Scientist: The target is Replication region DNA-binding N-term, from Actinomycetes.

Target sequence: MSDRTPAEVLLQARRRDSQAKRGKVLATLDDMFRRGDPVSFTAVAKRAGVSHWLVYADGVREHIDAARTQQDRKPHRDQQTGLAPSTASLNTDLELTRTDNSKLRAERDQLKAALRRRLGEQLNQLSNQSLVDRVDELAEHNQRLAAEADRLRTDNDTLRQRLAEAEEDLTGVRAALRRMMHHKNTADPAG

Starting minibinder: GPMTPEEFAEFKERAFDDFFAELEAREARGESGDDDEVDEEIESFPLRMQIEEIRFLLARLAQ

Folding the sequences together gives this model.
């Protein structure tokens, strides 16, 4: 899954540079939060000496949002909640952009669900193919074992037959030897 | 046909560079909107990129 191409190498180098600047931003954020300074995206960017866009980047933005949320939870925070700014600056362009972003969020969520379903189907297919491969392997092994068992059975039968023939020959030789000993005692005339 | 992973990575890099270059140029011309408009525009960019990436992945899984 992770063979790197030349484009991926260049992207990784760009990520390292951005990551160093991210560390600077996060340290600045921690310092501002510890001091009780108001946290905003513009204030963090100015204090860290980084571009405005870096504080909005994935991974950095989430930390700034979390710090702002924690500042809003302080019990003495006197926000005068009756002055929520959501409707105070009506702007047709802003409302259109917010509506478009809401549609984008809905589309993203639908696509995430589709991706999750497709990945689950792919995993099921791979698991089923792995089981088919194992069944084929076991069938081949079973055939090899059966052939070997048949070969050993045939060899065993052959060896038993040869043993029986050798025992029969030995019995015959012993019987002939006994006859020779009887005939030797009754000496055959030359003749 | 569908993009290769290398083509998609270049597409993402170009889109990122173009978006921030446009915002920087707009600020240099004094044409930035108010903070709420800038916030909303900046939020739309990662949403569009996530959509494109999921579409790319779905297309790869289809083939």
């Amino acid at each position: 899954m992770s063979d790197r191409t030349p484009a991926e190498v260049l992207l990784q180098a760009r990520r390292r540079d951005s990551q160093a600047k991210r560390g600077k931003v996060l340290a600045t954020l921690d310092d501002m939060f510890r001091r009780g300074d108001p946290v905003s995206f513009t204030a963090v960017a100015k204090r860290a000496g980084v571009s405005h866009w870096l504080v909005y980047a994935d991974g950095v933005r989430e930390h700034i949002d979390a710090a702002r949320t924690q500042q809003d939870r302080k019990p003495h925070r006197d926000q005068q909640t009756g002055l929520a700014p959501s409707t105070a600056s009506l702007n047709t362009d802003l409302e259109l952009t917010r509506t478009d972003n809401s549609k984008l969020r809905a589309e993203r969520d639908q696509l995430k669900a589709a991706l999750r379903r497709r990945l689950g189907e792919q995993l099921n297919q791979l698991s089923n193919q792995s089981l088919v491969d194992r069944v084929d392997e076991l069938a081949e092994h079973n055939q090899r074992l059966a052939a070997e068992a048949d070969r050993l059975r045939t060899d065993n039968d052959t060896l038993r037959q040869r043993l029986a023939e050798a025992e029969e020959d030995l019995t015959g030789v012993r019987a002939a030897l006994r006859r020779m000993m009887h005939h030797k005692n009754t000496a055959d005339p030359a003749g | 046909g569908p993009m290769t992973p290398e083509e998609f990575a270049e597409f993402k890099e170009r889109a990122f560079d173009d978006f921030f270059a446009e915002l920087e140029a707009r600020e240099a011309r004094g044409e930035s909107g108010d903070d709420d408009e800038v916030d909303e525009e900046i939020e739309s960019f990662p949403l569009r990129m996530q959509i494109e990436e999921i579409r790319f992945l779905l297309a790869r899984l289809a083939q």

All structures and binding effects here are computed by a model, not measured.

The first mutant puts aspartate in place of the binder's Glu27 and isoleucine in place of Glu43. What do the originals touch?

Colleague: Glu27, in helix 1, has no lasting contact, while Glu43, in helix 2, forms salt bridges with the target's Arg61 and Arg105. The predicted effect is negative, and no reliable complex emerges. Isoleucine cannot pair with arginines, which may contribute.

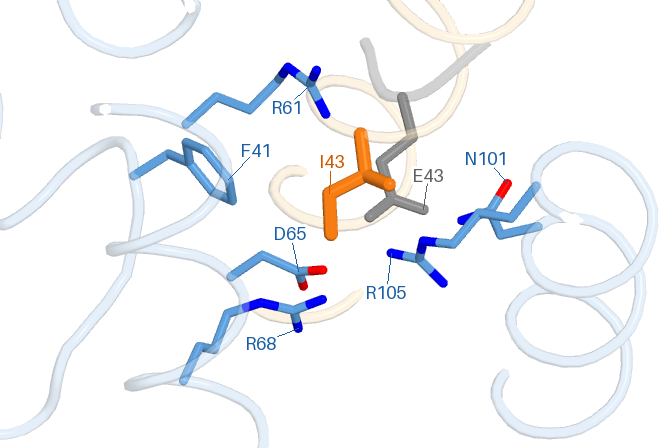
Isoleucine replacing Glu43 near target Arg61 and Arg105, with the old side chain gray, the new orange and target residues blue. Dashes in these pictures mark polar contacts in a single prediction; the description keeps to bonds found in a majority of the models.

Scientist: What about isoleucine in place of Phe16 and valine in place of Ile54?

Colleague: Phe16 makes no regular contact, and Ile54 rests against the target's Leu111, Lys112 and Leu115. The pair is predicted to impair binding. Its placement is uncertain, so contacts offer no explanation.

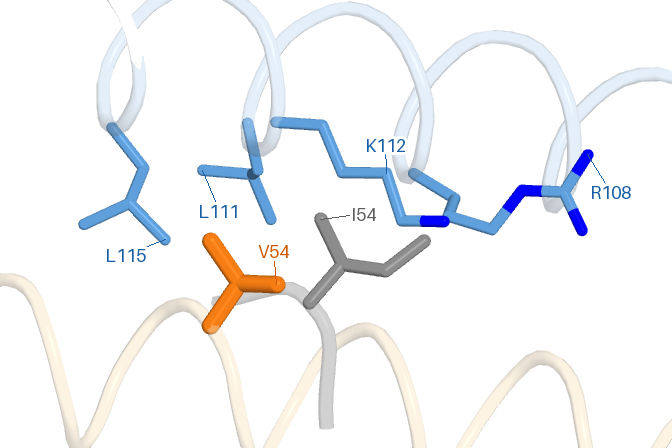
Valine replacing Ile54 beside target Leu111, Lys112 and Leu115.

Scientist: And arginine in place of Phe16, with aspartate in place of Glu24?

Colleague: Both sit in helix 1, where Glu24 only grazes the target's Trp53. This is computed to be favorable and becomes the reference, the design that further swaps build on. Arg16 lies against Trp53, while Asp24 meets the target's Ser51 and hydrogen-bonds to His52, backbone included. The binder's Leu23 also reaches His52. Together, the swaps seem to anchor helix 1.

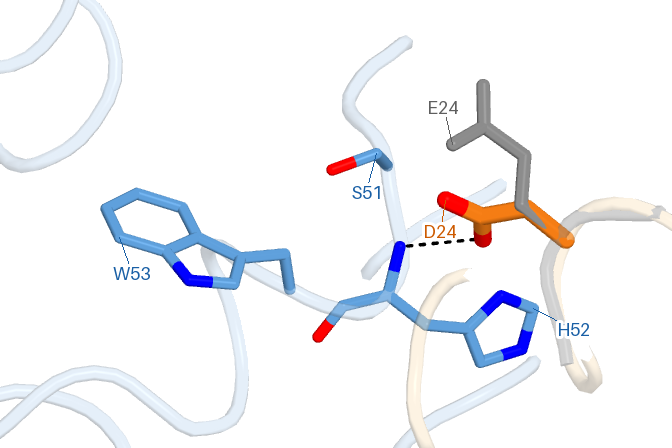
Aspartate replacing Glu24 near target Ser51, His52 and Trp53, with the old binder overlaid on the new pose.

Scientist: Suppose serine goes in place of Asp24 and alanine in place of Arg48.

Colleague: Asp24 holds those His52 bonds, and Arg48 leans on the target's Leu104. The predicted effect is negative. Ser24 merely brushes Ser51 and His52, and Ala48 loses Leu104. Either shortened side chain could be responsible.

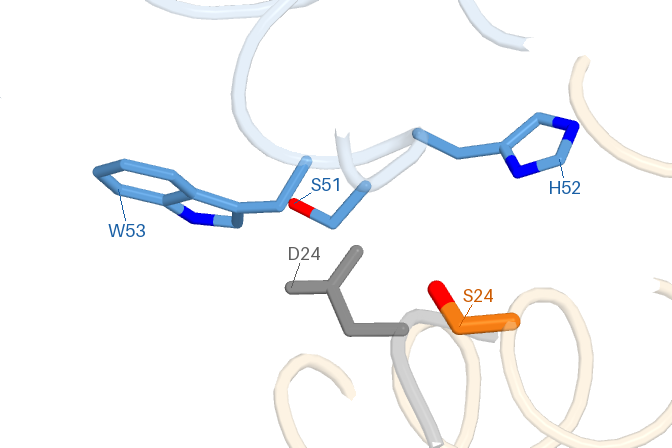
Serine replacing Asp24 beside target Ser51, His52 and Trp53.

Scientist: How about tyrosine in place of Asp35 and aspartate in place of Glu40?

Colleague: Asp35 touches the target's Thr42. Glu40 contacts its Thr97, pairs with Arg98 and hydrogen-bonds to Asn101. The mutant is computed to be unfavorable. Tyr35 covers the target's Thr42 and Ala43, Asp40 scarcely reaches Thr97 and Asn101, and the binder shifts. That repositioning may matter more than any single lost bond.

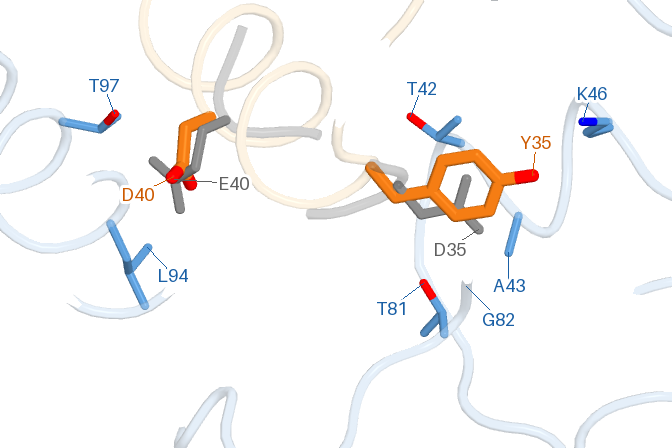
Aspartate replacing Glu40 and tyrosine replacing Asp35, with target Thr42, Ala43, Leu94 and Thr97.

Scientist: What happens with tryptophan in place of Glu43 and tyrosine in place of Leu47?

Colleague: In the reference, Glu43 pairs with the target's Arg68 and Arg105, though close to the like-charged Asp65. Leu47 nestles against its Asn101, Leu104, Arg105 and Arg108. These swaps are predicted to impair binding. Trp43 meets the target's Phe41, Asp65 and His76, and Tyr47 loses Asn101. The added bulk probably fails to compensate for the missing salt bridges.

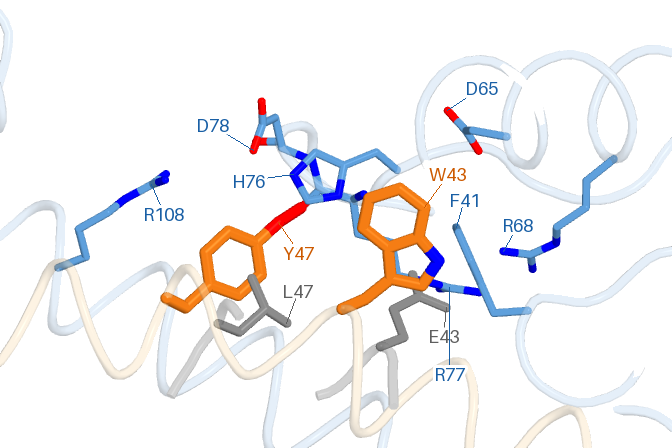
Tyrosine replacing Leu47 and tryptophan replacing Glu43, with target Phe41, Asp65, Arg68, His76 and Arg108.

Scientist: Take glutamate in place of Asp24, leucine in place of Ile51 and glutamine in place of Leu61.

Colleague: Asp24 bonds to the target's His52, Ile51 sits among its Leu104, Glu107, Arg108 and Leu111, and Leu61 lies along Arg118 and Leu119. The predicted effect is strongly negative, with no dependable binding arrangement. A longer acid, altered branching and a polar group on a greasy patch could each contribute.

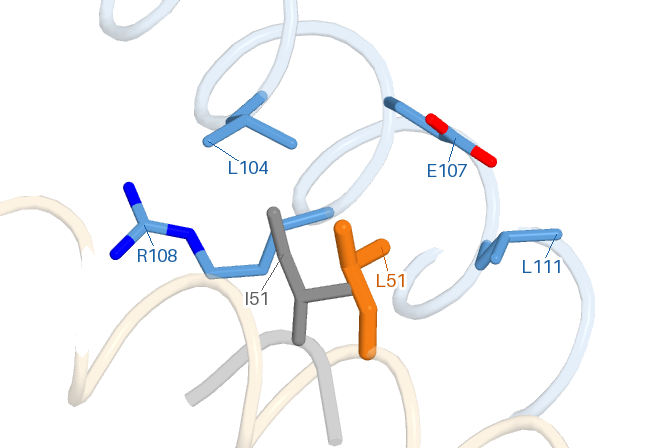
Leucine replacing Ile51 among target Leu104, Glu107, Arg108 and Leu111.

Scientist: And tyrosine in place of both Arg16 and Ile51?

Colleague: Arg16 rests on the target's Trp53, and Ile51 occupies that same four-residue site. This is computed to be highly unfavorable, and the binder cannot be placed with confidence. The site may prefer isoleucine's shape, although neither replacement at 51 comes alone.

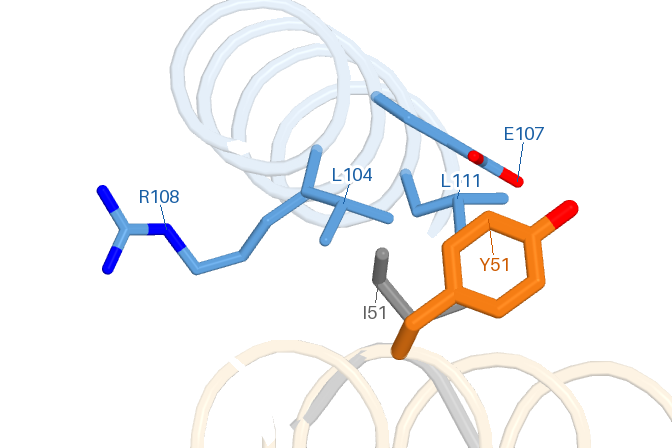
Tyrosine replacing Ile51 near target Leu104, Glu107, Arg108 and Leu111, with the mutant overlaid on the earlier pose.

Scientist: What of isoleucine in place of Glu27, valine in place of Ile42 and glutamate in place of Gln50?

Colleague: Glu27 now touches the target's Lys46, Ile42 contacts its Phe41 and Tyr56, and Gln50 hydrogen-bonds to Arg108. The trio is predicted to improve binding and becomes the reference. Ile27 settles against His52, Val42 keeps Tyr56, and Glu50 forms salt bridges with the target's Arg108 and Lys112. Matching those positive charges is a plausible benefit, though the swaps share the credit.

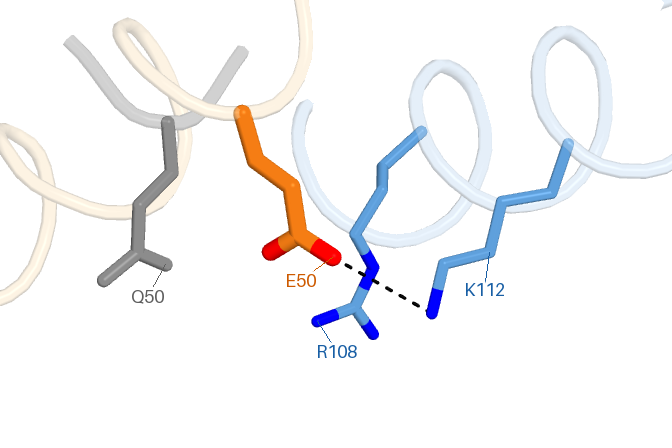
Glutamate replacing Gln50 beside target Arg108 and Lys112.

Scientist: Now alanine in place of Glu40 and leucine in place of Pro46?

Colleague: Glu40 touches the target's Leu94 and Thr97, pairs with Arg98 and bonds to Asn101. Pro46 has no consistent partner. The predicted effect is positive, so this mutant takes over as the reference. Ala40 keeps Thr97 and a backbone bond to Asn101, which the binder's Glu43 now also engages. Leu46 just skims the target's Tyr56 and Arg61. The Arg98 salt bridge appears dispensable, and since alanine and leucine suit helices far better than proline, helix 2 may be steadier.

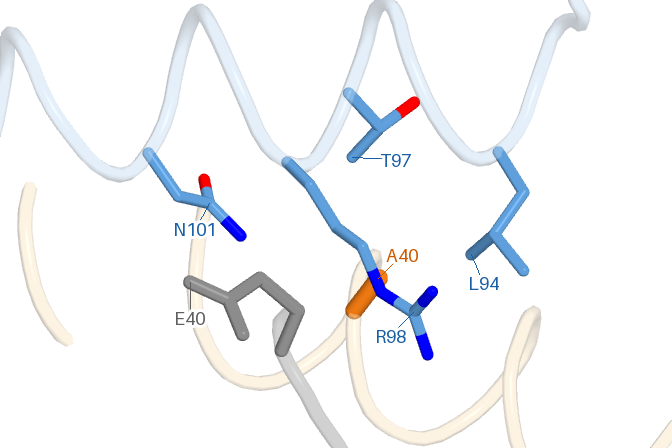
Alanine replacing Glu40 near target Leu94, Thr97, Arg98 and Asn101.

Scientist: How do tyrosine in place of Asp36 and valine in place of Leu58 fare?

Colleague: Asp36 grazes the target's Leu94 and Arg98, while Leu58 contacts its Ala114, Leu115 and Arg118. Predicted binding is essentially unchanged, and the reference stays. Tyr36 remains peripheral. Val58 loses Ala114 but retains the other two and adds a backbone bond to Arg118, which may suffice.

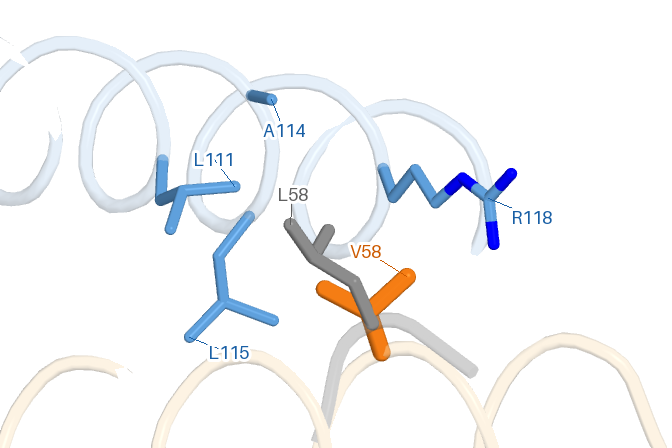
Valine replacing Leu58 near target Ala114, Leu115 and Arg118.

Scientist: And glutamate in place of Asp39, with alanine in place of Ile54?

Colleague: Asp39 touches the target's Phe41, hydrogen-bonds to Tyr56 and pairs with Arg68. Ile54 lies against its Leu111 and Leu115. The computed effect is about neutral, so neither swap is kept. Glu39 loses only Tyr56, and Ala54 still meets Leu111. Position 54 seems to tolerate trimming here, so size alone is a poor explanation for the earlier Val54 mutant.

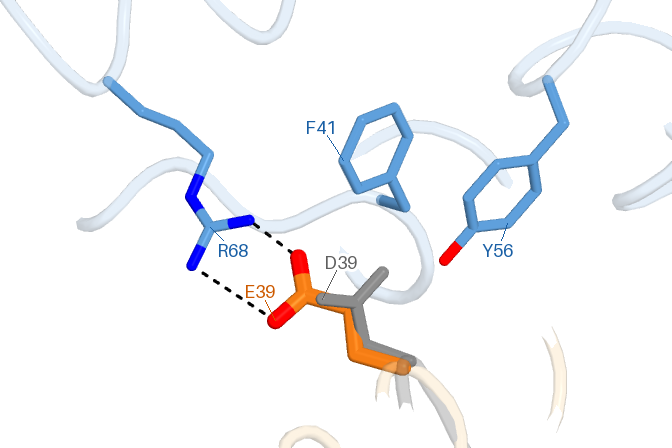
Glutamate replacing Asp39 beside target Phe41, Tyr56 and Arg68.

Scientist: What about lysine in place of Glu37 and valine in place of Arg48?

Colleague: Glu37 rests on the target's Leu94, and Arg48 on its Leu104. The pair is predicted to make little difference, leaving the reference as it is. Lys37 only brushes the target's Asp93 and Leu94. Val48 preserves the Leu104 contact that alanine loses, suggesting that packing matters more than charge there.

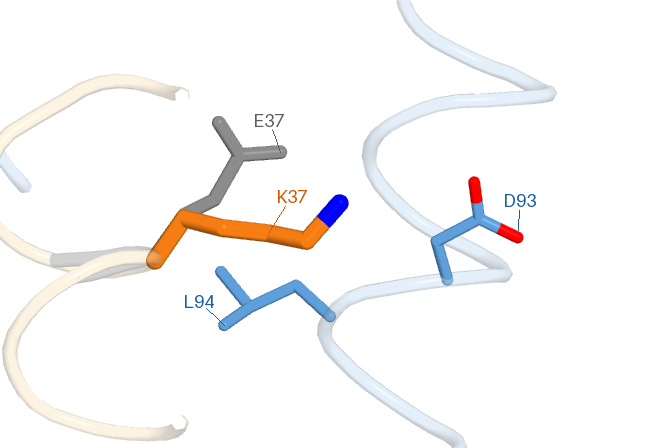
Lysine replacing Glu37 near target Asp93 and Leu94.

Scientist: Consider valine in place of Asp24, tyrosine in place of Asp35 and glycine in place of Glu50.

Colleague: Asp24 hydrogen-bonds to the target's Ser51 and His52, Asp35 bonds to its Ser40 and touches Thr42, and Glu50 pairs with Arg108 and Lys112. The combination is predicted to impair binding severely, and no trustworthy complex forms. Removing three acids probably strips away several polar anchors, and glycine may also loosen the helix.

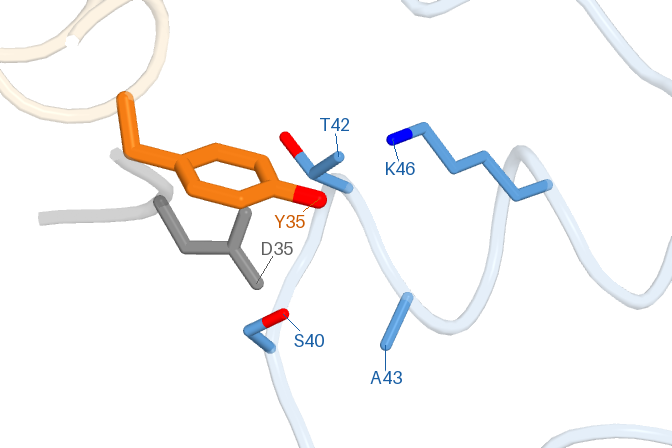
Tyrosine replacing Asp35 near target Ser40, Thr42, Ala43 and Lys46, with the mutant overlaid on the earlier pose.

Scientist: And phenylalanine in place of both Leu23 and Leu47?

Colleague: Leu23 touches the target's His52, and Leu47 its Asn101, Leu104 and Arg105. This is computed to be unfavorable. Phe23 loses His52, while Phe47 keeps its neighbors and adds Arg108. The lost contact may be the cost, though both mutants with a ring at 47 fall behind.

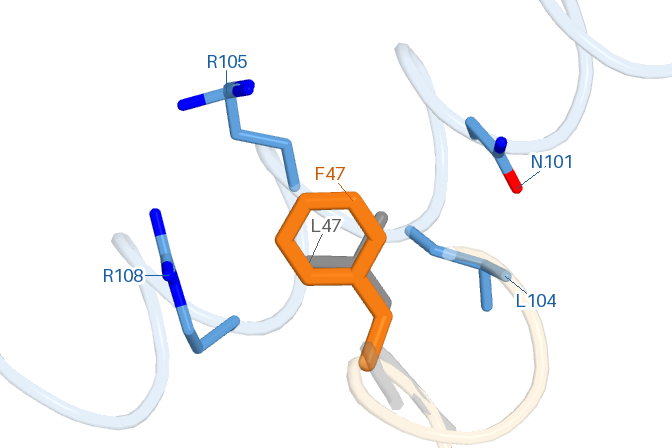
Phenylalanine replacing Leu47 among target Asn101, Leu104, Arg105 and Arg108.

Scientist: Which design comes out best overall?

Colleague: The reference carrying Arg16, Asp24, Ile27, Ala40, Val42, Leu46 and Glu50. It is predicted to bind far better than the start, with a confidently modelled interface.

Final sequence: GPMTPEEFAEFKERARDDFFAELDARIARGESGDDDEVDAEVESFLLRMEIEEIRFLLARLAQ

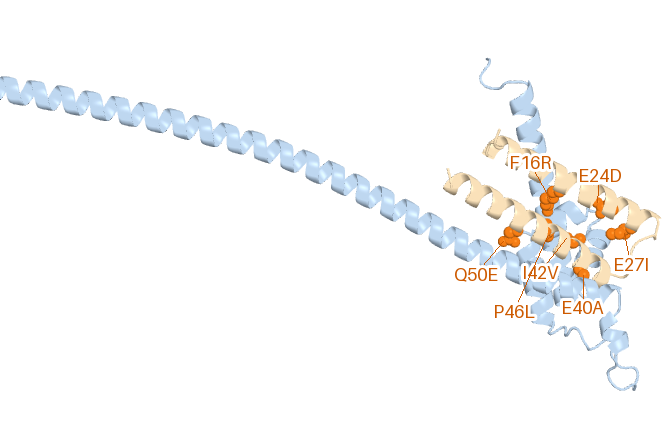
The final complex, with the target pale blue, the binder pale orange and side chains that differ from the start as orange spheres.

Scientist: So what does this target want from a binder?

Colleague: The predictions favor gripping two regions. Around the target's Ser51, His52, Trp53 and Tyr56, binder helix 1 supplies a short acid at 24, arginine at 16 and hydrophobic side chains at 20, 23 and 27.

Along the target's helix from Leu104 to Leu119, they favor aliphatic side chains from helix 2, notably Leu47, Ile51, Leu58 and Leu61. Acids at binder positions 39, 43 and 50 meet the target's Arg68, Arg105, and Arg108 with Lys112, respectively, while Asp35 bonds to its Ser40. Alanine at 40 with leucine at 46 is favored, and positions 36, 37, 48, 54 and 58 allow some variation.

The predictions argue against replacing Asp24 or Ile51, putting hydrophobic residues at 43, or adding aromatic rings at 35 or 47. Every mutant combines swaps, however, so each single-position preference remains an inference.